# Reading a nanobody interface on a recombinase

The surface this nanobody covers is mostly helical, a patch of histidines and aliphatic side chains mixed with charged residues, with loops alongside. It belongs to a recombinase from Sphingomonadaceae. All structures and binding outcomes here come from computation, and none has been measured.

Target: MPTAAVRRYWDWLPSVCVLCGGEAVIHHIMHVNYQRISKDDWLVAPLCPQHHNMGNDSVHALGGERPFLARHGVDLVHWSILNRHKYEIGR

Starting nanobody: DVQLVESGGGLVQPGGSLRLSCAASESIFSIYIMAWYRQGPGEQRELVAVIDSDGTAYYADSVKGRFTISRDNAKNMVYLLMSNLRPEDTAVYYCNRDSSDPWGQGTQVTVSS

Predicted complex (target, then binder):
């Protein structure tokens, strides 16, 4: 269960898929610098179920954010870091 | 793996200017966002400026119009130009690409008459 601070951050994020604009869930970034990381509630991006884990072109099916970037042109790691900073600096 | 070294701090009078520098040890610098943080006496560390890989910059309200963040990807450098400094800007300033990375020693900025 996320803390109240994490919940406020997730509520501040767009509720739509970064790639397609459909209704989204929270995707936790899986890899940074070619290394799998522990879940970080502050390194997230919204993705619809298809692009999260249900579709063949999802970040999970493709094996992480680098293949997702290669396939779709969308850098989820960069997106997650940018939005964390934008949230923090705007408080 | 990545080492970040802050420099350029010092003692300055109110209204003065300083330019801080952040040197990075590796070229992965250009792929990520870079940021300046500061921590004043007895305070939590706070984000003051962010620069995206394309040069787009974001600032805390407390420093807007007075601070300018810039980057030189070819030299693996990030800068913070601080103008019209105030006593409340007194802090240790840190650069970091991600708050989960190890912090460097920082550089002390002291604004006092």
């Amino acid at each position: 269960m996320p803390t109240a601070a994490v919940r406020r951050y997730w509520d501040w994020l767009p509720s739509v898929c970064v790639l397609c604009g459909g209704e989204a869930v929270i995707h936790h970034i899986m890899h940074v610098n070619y290394q799998r990381i522990s879940k970080d509630d502050w390194l997230v991006a919204p993705l619809c179920p298809q692009h999260h884990n249900m579709g063949n072109d999802s970040v999970h099916a493709l094996g992480g954010e680098r293949p997702f970037l290669a396939r779709h042109g969308v850098d989820l790691v960069h997106w997650s870091i940018l939005n964390r900073h934008k949230y923090e600096i705007g408080r | 793996d990545v080492q970040l070294v802050e420099s350029g701090g010092g003692l300055v009078q109110p209204g003065g200017s300083l330019r801080l520098s952040c040197a990075a040890s590796e070229s992965i610098f250009s792929i990520y966002i870079m940021a300046w943080y500061r921590q004043g006496p007895g305070e939590q560390r706070e984000l003051v400026a962010v620069i995206d890989s394309d040069g787009t910059a974001y600032y805390a309200d407390s420093v807007k119009g007075r601070f300018t963040i810039s980057r030189d990807n070819a030299k693996n450098m990030v800068y913070l130009l601080m103008s019209n400094l105030r006593p409340e800007d007194t802090a240790v300033y840190y650069c970091n690409r991600d708050s989960s990375d190890p912090w460097g020693q920082g550089t002390q900025v002291t604004v006092s008459s």

Numbering runs sequentially along each chain, without an antibody scheme. At the start, the binder's CDR1 and CDR2 meet the target's Asn33 and its helical residues from His78 to Ile89. From the framework, Tyr37 hydrogen-bonds to target His85, and Leu47 rests against His85, Glu88 and Ile89. Every substitution is made in the incumbent, the best binder so far, and judged against it.

## 1. Val50Ser, Tyr58Asp, Asp98Ser

In CDR2, Val50 rests on target His85 and Tyr58 on Lys86 and Ile89. In CDR3, Asp98 grazes Ile81 and Arg84. Which way, if any, would these substitutions move binding?

Prediction: Sharply downward. No reliable pose emerges. Replacing two packing side chains with small polar ones probably costs nonpolar contact, though neither is tested alone.

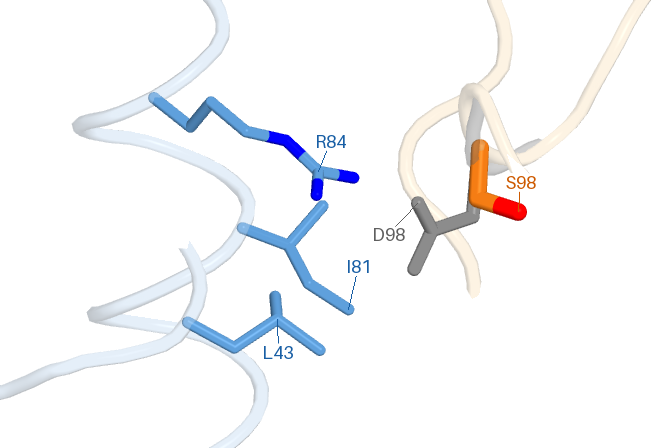
Asp98Ser near target Leu43, Ile81 and Arg84, overlaid on the earlier pose, with the old side chain gray, the new orange and target residues blue. Dashes in these pictures mark polar contacts in a single prediction; the text counts only contacts that most of the models share.

## 2. Ile33Val, Arg97Tyr, Asp98Asn

CDR1's Ile33 lies against target His78, Ile81 and Leu82. In CDR3, Arg97 brushes Asn33 and His85, and Asp98 brushes Ile81 and Arg84. Would this trio help or hurt?

Prediction: Help, and it becomes the incumbent. Val33 packs against target Ile81, Leu82 and His85, Tyr97 skims His85, and Asn98 makes a backbone hydrogen bond with Arg84. The shorter valine may seat better, but the three share the credit.

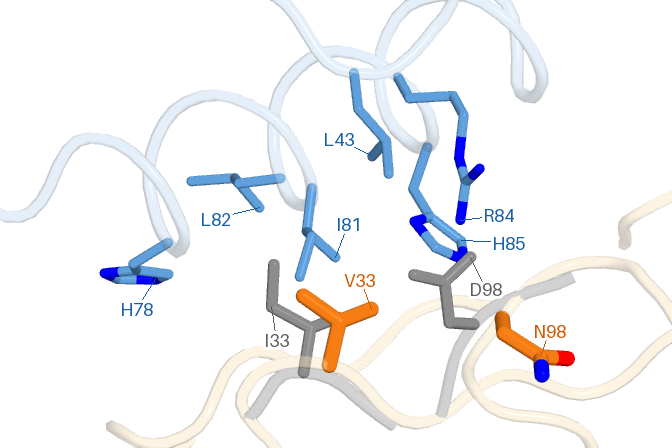
Ile33Val and Asp98Asn beside target Ile81, Leu82, Arg84 and His85.

## 3. Asp52Ser, Asn98Phe

CDR2's Asp52 hydrogen-bonds to target His78 and touches Leu82, while Asn98 has its backbone bond with Arg84. What does this pair do to binding?

Prediction: It weakens binding greatly, leaving no dependable pose. Either the lost carboxylate or the added ring could be responsible.

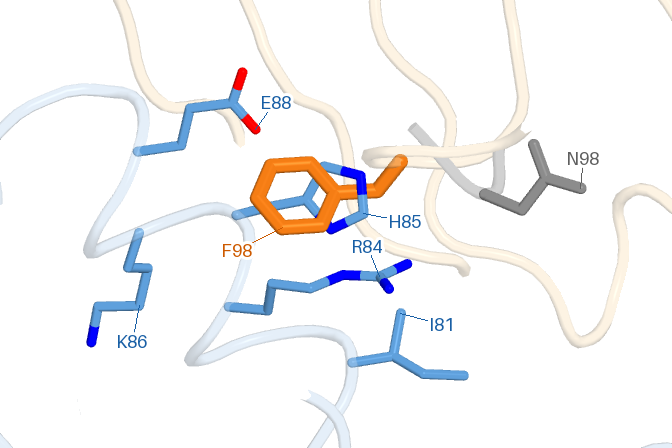
Asn98Phe near target Arg84 and His85, overlaid on the earlier pose.

## 4. Asp52Ser

Now only Asp52, the partner of target His78 and Leu82, changes. Does serine compromise binding?

Prediction: Yes, severely. The complex cannot be placed with confidence, so this substitution could alone explain the previous result. Serine probably lacks the reach and charge to hold the histidine.

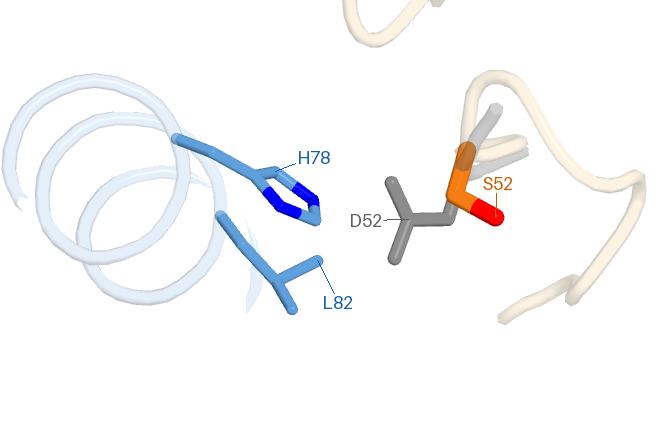
Asp52Ser beside target His78 and Leu82, overlaid on the earlier pose.

## 5. Asp52Glu, Ser53Gly, Tyr58Arg

Asp52 bonds to target His78, which Ser53 just touches, and Tyr58 covers Lys86, Ile89 and Arg91. What should we expect from these CDR2 substitutions?

Prediction: Binding is likely much impaired, with no trustworthy pose. Glutamate keeps the charge but may overshoot His78, and arginine brings positive charge toward a basic patch.

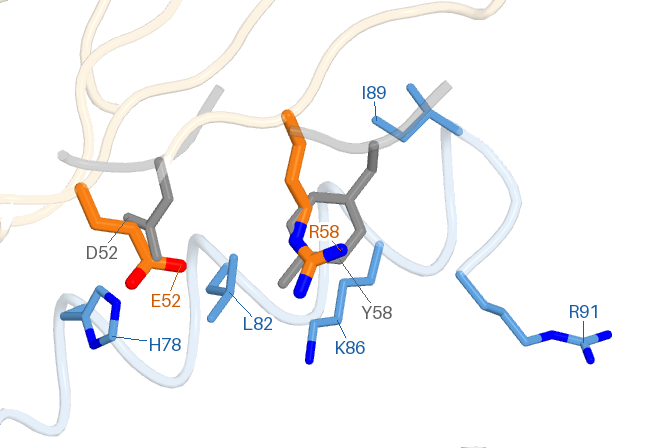
Tyr58Arg and Asp52Glu with target His78, Leu82, Lys86, Ile89 and Arg91.

## 6. Val33Pro, Tyr58Arg

Val33 sits on target Ile81, Leu82 and His85, and Tyr58 on Lys86, Ile89 and Arg91. In what direction, if any, would binding move?

Prediction: Downward. Pro33 packs against target His78, Ile81 and Leu82, while Arg58 keeps Ile89 but approaches the like-charged Lys86. The binder's Ile28, Ala35 and Tyr37 gain contacts, and Asp52 loses Leu82. Repulsion and an altered CDR1 backbone may outweigh those gains.

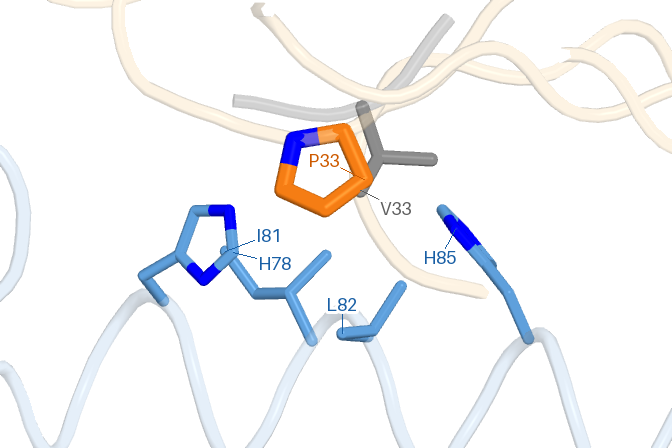
Val33Pro against target His78, Ile81, Leu82 and His85.

## 7. Val33Phe

Val33 nestles against target Ile81, Leu82 and His85. Would an aromatic ring here help or hurt?

Prediction: Hurt, badly. No credible pose remains. A site that accommodates valine and isoleucine is probably too tight for phenylalanine.

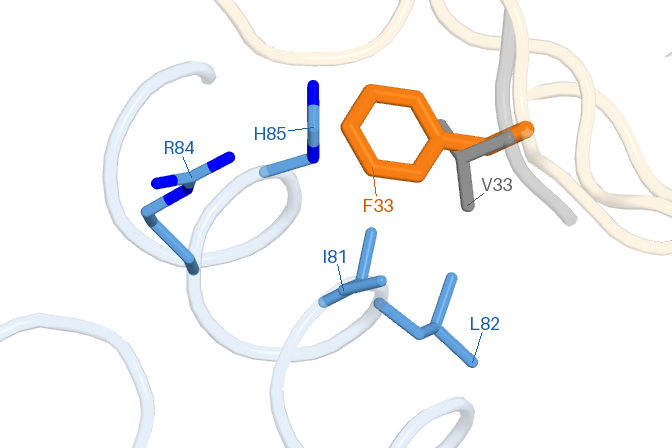
Val33Phe among target Ile81, Leu82, Arg84 and His85, overlaid on the earlier pose.

## 8. Val50Lys, Asp52Ser

Val50 contacts target His85 and Ile89, and Asp52 holds His78 and Leu82. What do these substitutions do to binding?

Prediction: They weaken it drastically, and the pose is uncertain. Burying lysine is usually costly, but Asp52Ser alone already does this much harm.

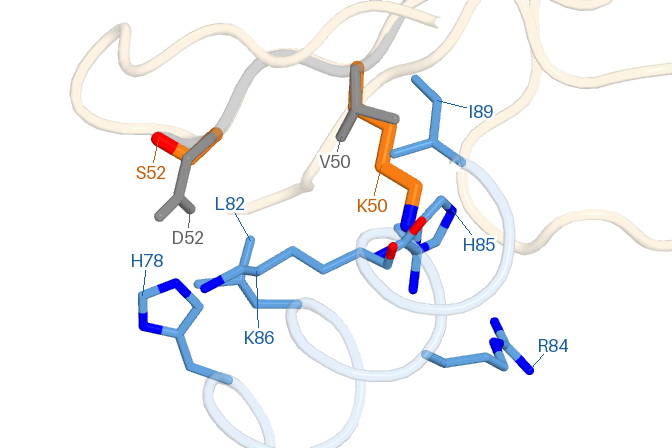
Val50Lys and Asp52Ser near target His78, Leu82, His85 and Ile89, overlaid on the earlier pose.

## 9. Tyr32Gly

The binder's Tyr32, in CDR1, now hydrogen-bonds to target Asp75 and lies against it, Val77, His78 and Ile81. Does removing the side chain compromise binding?

Prediction: No, it improves binding, and Gly32 is carried forward. Glycine only grazes target His78, but the binder's Tyr97 now packs against target Val32 and Ile81. Removing one ring may let another settle, so a residue with many contacts can still be dispensable.

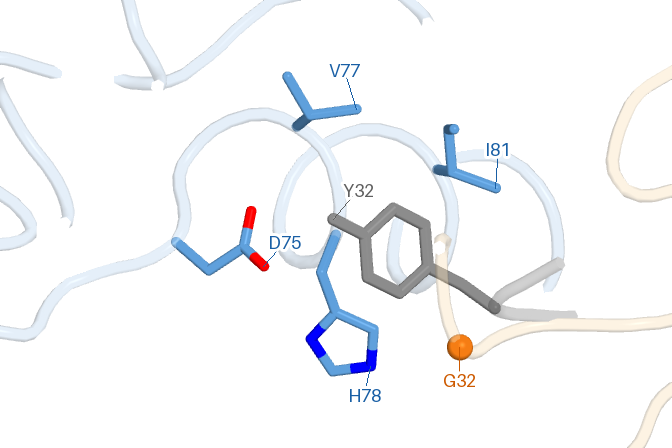
Tyr32Gly beside target Asp75, Val77, His78 and Ile81.

## 10. Val33Leu, Ala35Lys, Asn98Gln

Val33 packs against target Ile81, Leu82 and His85. Ala35 in CDR1 skims His85, and Asn98 now only brushes Leu43, Arg84 and His85. What is the expected outcome?

Prediction: Binding is likely far poorer, without a convincing pose. All three side chains grow, plausibly crowding target His85.

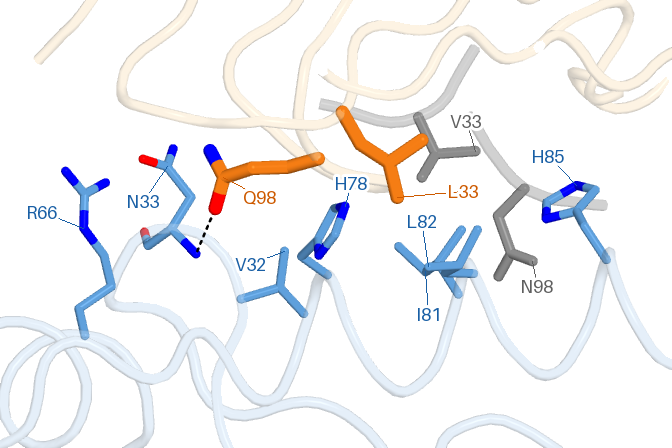
Val33Leu and Asn98Gln with target residues including Ile81, Leu82 and His85.

## 11. Tyr58Trp, Ser99Arg

Tyr58 lies over target Lys86 and Ile89, while CDR3's Ser99 has no lasting contact. Which way, if any, would binding move?

Prediction: Upward, and both substitutions are kept. Trp58 retains those partners and adds target Leu82. Arg99 forms a salt bridge with Glu88, though it also nears the like-charged Arg84. Broader packing and the ion pair could each contribute.

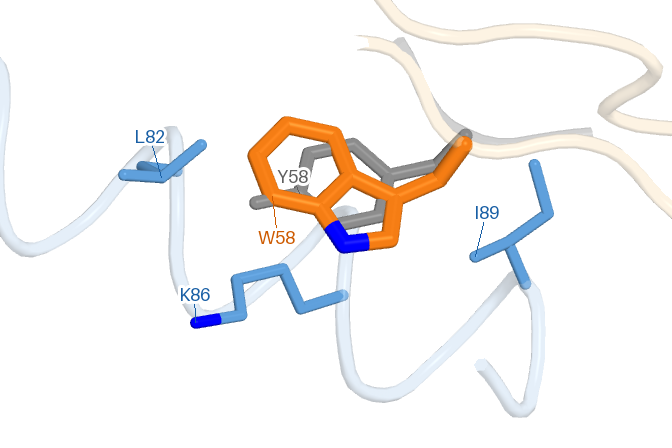
Tyr58Trp against target Leu82, Lys86 and Ile89.

## 12. Ser27Thr, Ala35Val, Arg99Ser

CDR1's Ser27 hydrogen-bonds to target Asn33, Ala35 grazes His85, and Arg99 pairs with Glu88 near Arg84. Would these substitutions help or hurt?

Prediction: Neither, really, so the incumbent stays. Thr27 packs against target Asn33, and Ser99 makes only glancing contacts. Val35 packs against His85, which Val33 leaves, and Tyr37 moves its hydrogen bond from His85 to Glu88 while packing against both. The salt bridge is either modest in value or offset by this rearrangement.

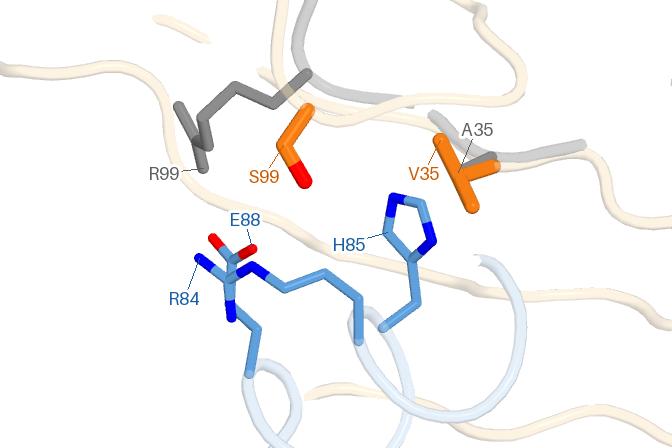
Arg99Ser and Ala35Val near target Arg84, His85 and Glu88.

## 13. Ile31Leu, Tyr97Arg, Asn98Ser

CDR1's Ile31 brushes target Val32, His78 and Ile81. Tyr97 rests on target Val32 and Ile81, and Asn98 skims Leu43, Arg84 and His85. What happens to binding?

Prediction: It weakens greatly, and no pose is dependable. The starting design had Arg97 too, but with Tyr32 gone, the interface may rely more on the ring at 97.

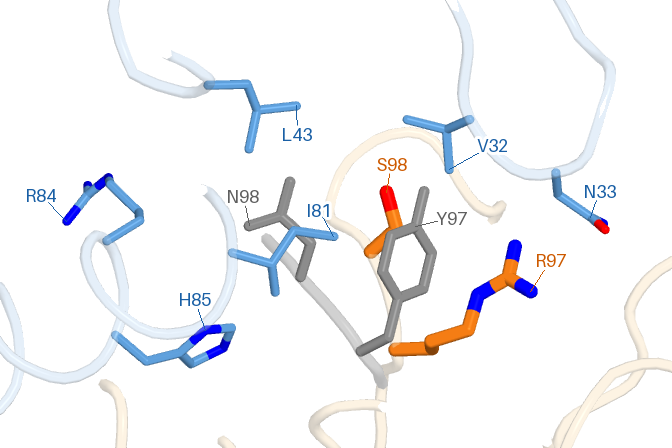
Tyr97Arg and Asn98Ser near target Val32, Ile81, Arg84 and His85, overlaid on the earlier pose.

## 14. Val50Leu, Asn98Phe

Val50 sits against target His85, and Asn98 lightly touches Leu43, Arg84 and His85. Do larger hydrophobic residues compromise binding?

Prediction: Yes, heavily, with no reliable placement. There may be too little room around His85, though either substitution could be the cause.

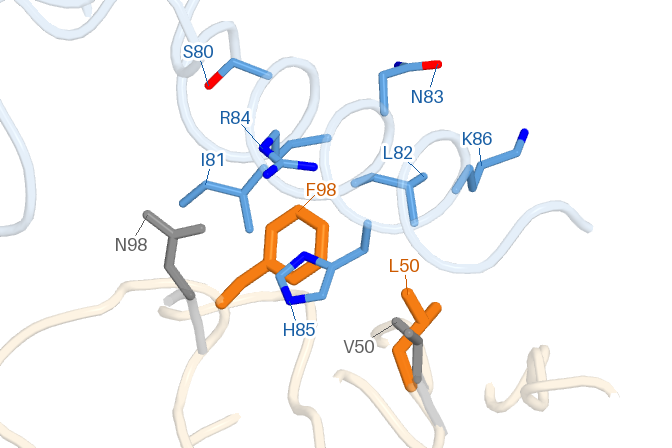
Val50Leu and Asn98Phe along target residues Ser80 to Lys86, overlaid on the earlier pose.

## 15. Val50Tyr, Tyr97Gln

Val50 contacts target His85, and Tyr97 covers target Val32 and Ile81. What outcome should we expect?

Prediction: Binding is likely much impaired, and the pose is unresolved. Tyrosine may fit valine's space poorly, while glutamine offers less nonpolar surface than a ring.

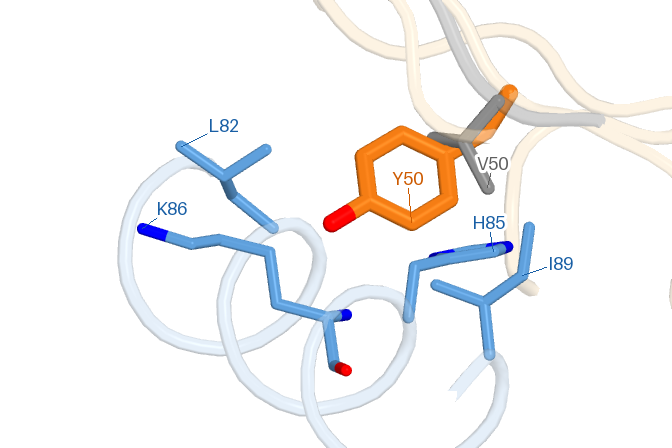
Val50Tyr near target Leu82, His85, Lys86 and Ile89, overlaid on the earlier pose.

## 16. Gly32Ser, Asp52Glu, Arg99Ser

Gly32 grazes target His78, Asp52 engages His78 and Leu82, and Arg99 bridges to Glu88. In what direction, if any, would binding move?

Prediction: Steeply downward, with no credible pose. Arg99Ser was tolerated in variant 12, so suspicion falls on the other two, especially Asp52Glu, which also appeared in variant 5.

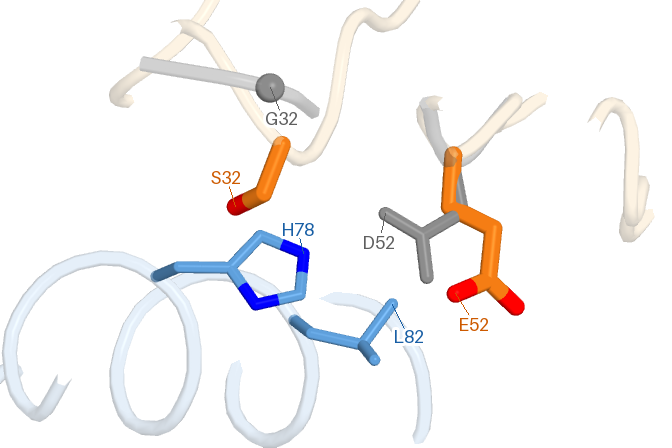
Asp52Glu and Gly32Ser beside target His78 and Leu82, overlaid on the earlier pose.

## 17. Tyr97Phe

Tyr97 packs against target Val32 and Ile81. Would removing its hydroxyl help or hurt?

Prediction: Hurt. Phe97 keeps both contacts and adds a backbone hydrogen bond with target His85, so the contacts do not explain the decline.

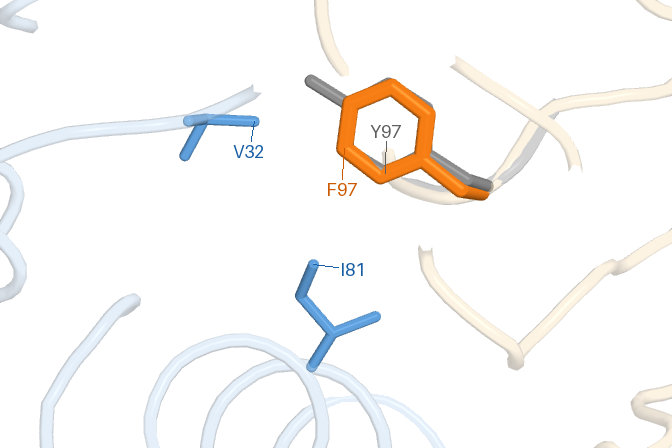
Tyr97Phe against target Val32 and Ile81.

## 18. Ser27Gln

Ser27 hydrogen-bonds to target Asn33. What does glutamine do to binding?

Prediction: Nothing notable, and the incumbent stays. Gln27 only brushes Asn33, suggesting, as threonine did, that this hydrogen bond matters little.

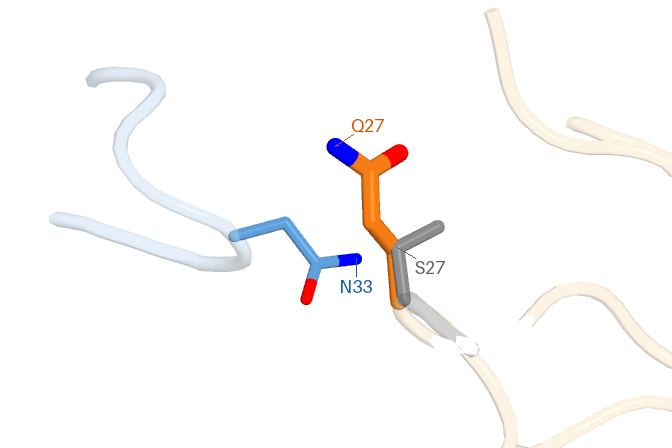
Ser27Gln beside target Asn33.

## What this target asks of a binder

The best design is variant 11, carrying Tyr32Gly, Ile33Val, Tyr58Trp, Arg97Tyr, Asp98Asn and Ser99Arg. It has a confidently modelled interface and is predicted to bind far better than the starting nanobody.

Final nanobody: DVQLVESGGGLVQPGGSLRLSCAASESIFSIGVMAWYRQGPGEQRELVAVIDSDGTAWYADSVKGRFTISRDNAKNMVYLLMSNLRPEDTAVYYCNYNRSDPWGQGTQVTVSS

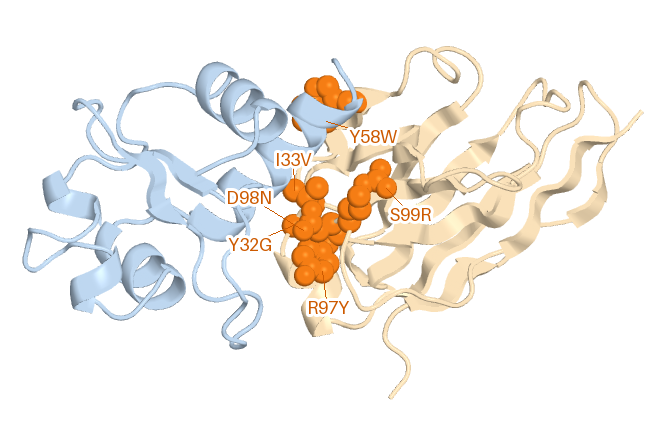
The final complex, with the target pale blue, the binder pale orange and side chains that differ from the start as orange spheres.

The predictions favor close packing along the target's helical face, anchored by the binder's Asp52 on target His78. They favor compact, branched side chains at binder positions 33 and 50, against Ile81, Leu82 and His85, although position 50 never changes alone. A large aromatic at 58 suits target Leu82, Lys86 and Ile89. Tyrosine is preferred at 97, over target Val32 and Ile81, and glycine at 32 seems to make room for it. Framework Tyr37 and Leu47 contact His85 but go untested. Position 27 is tolerant, and the salt bridge from Arg99 to Glu88 appears replaceable.

The clearest things to avoid, each predicted from a single substitution, are serine at 52 and phenylalanine at 33 or 97. Combined substitutions also caution against glutamate at 52, charged residues at 58, and long or bulky side chains crowding target His85.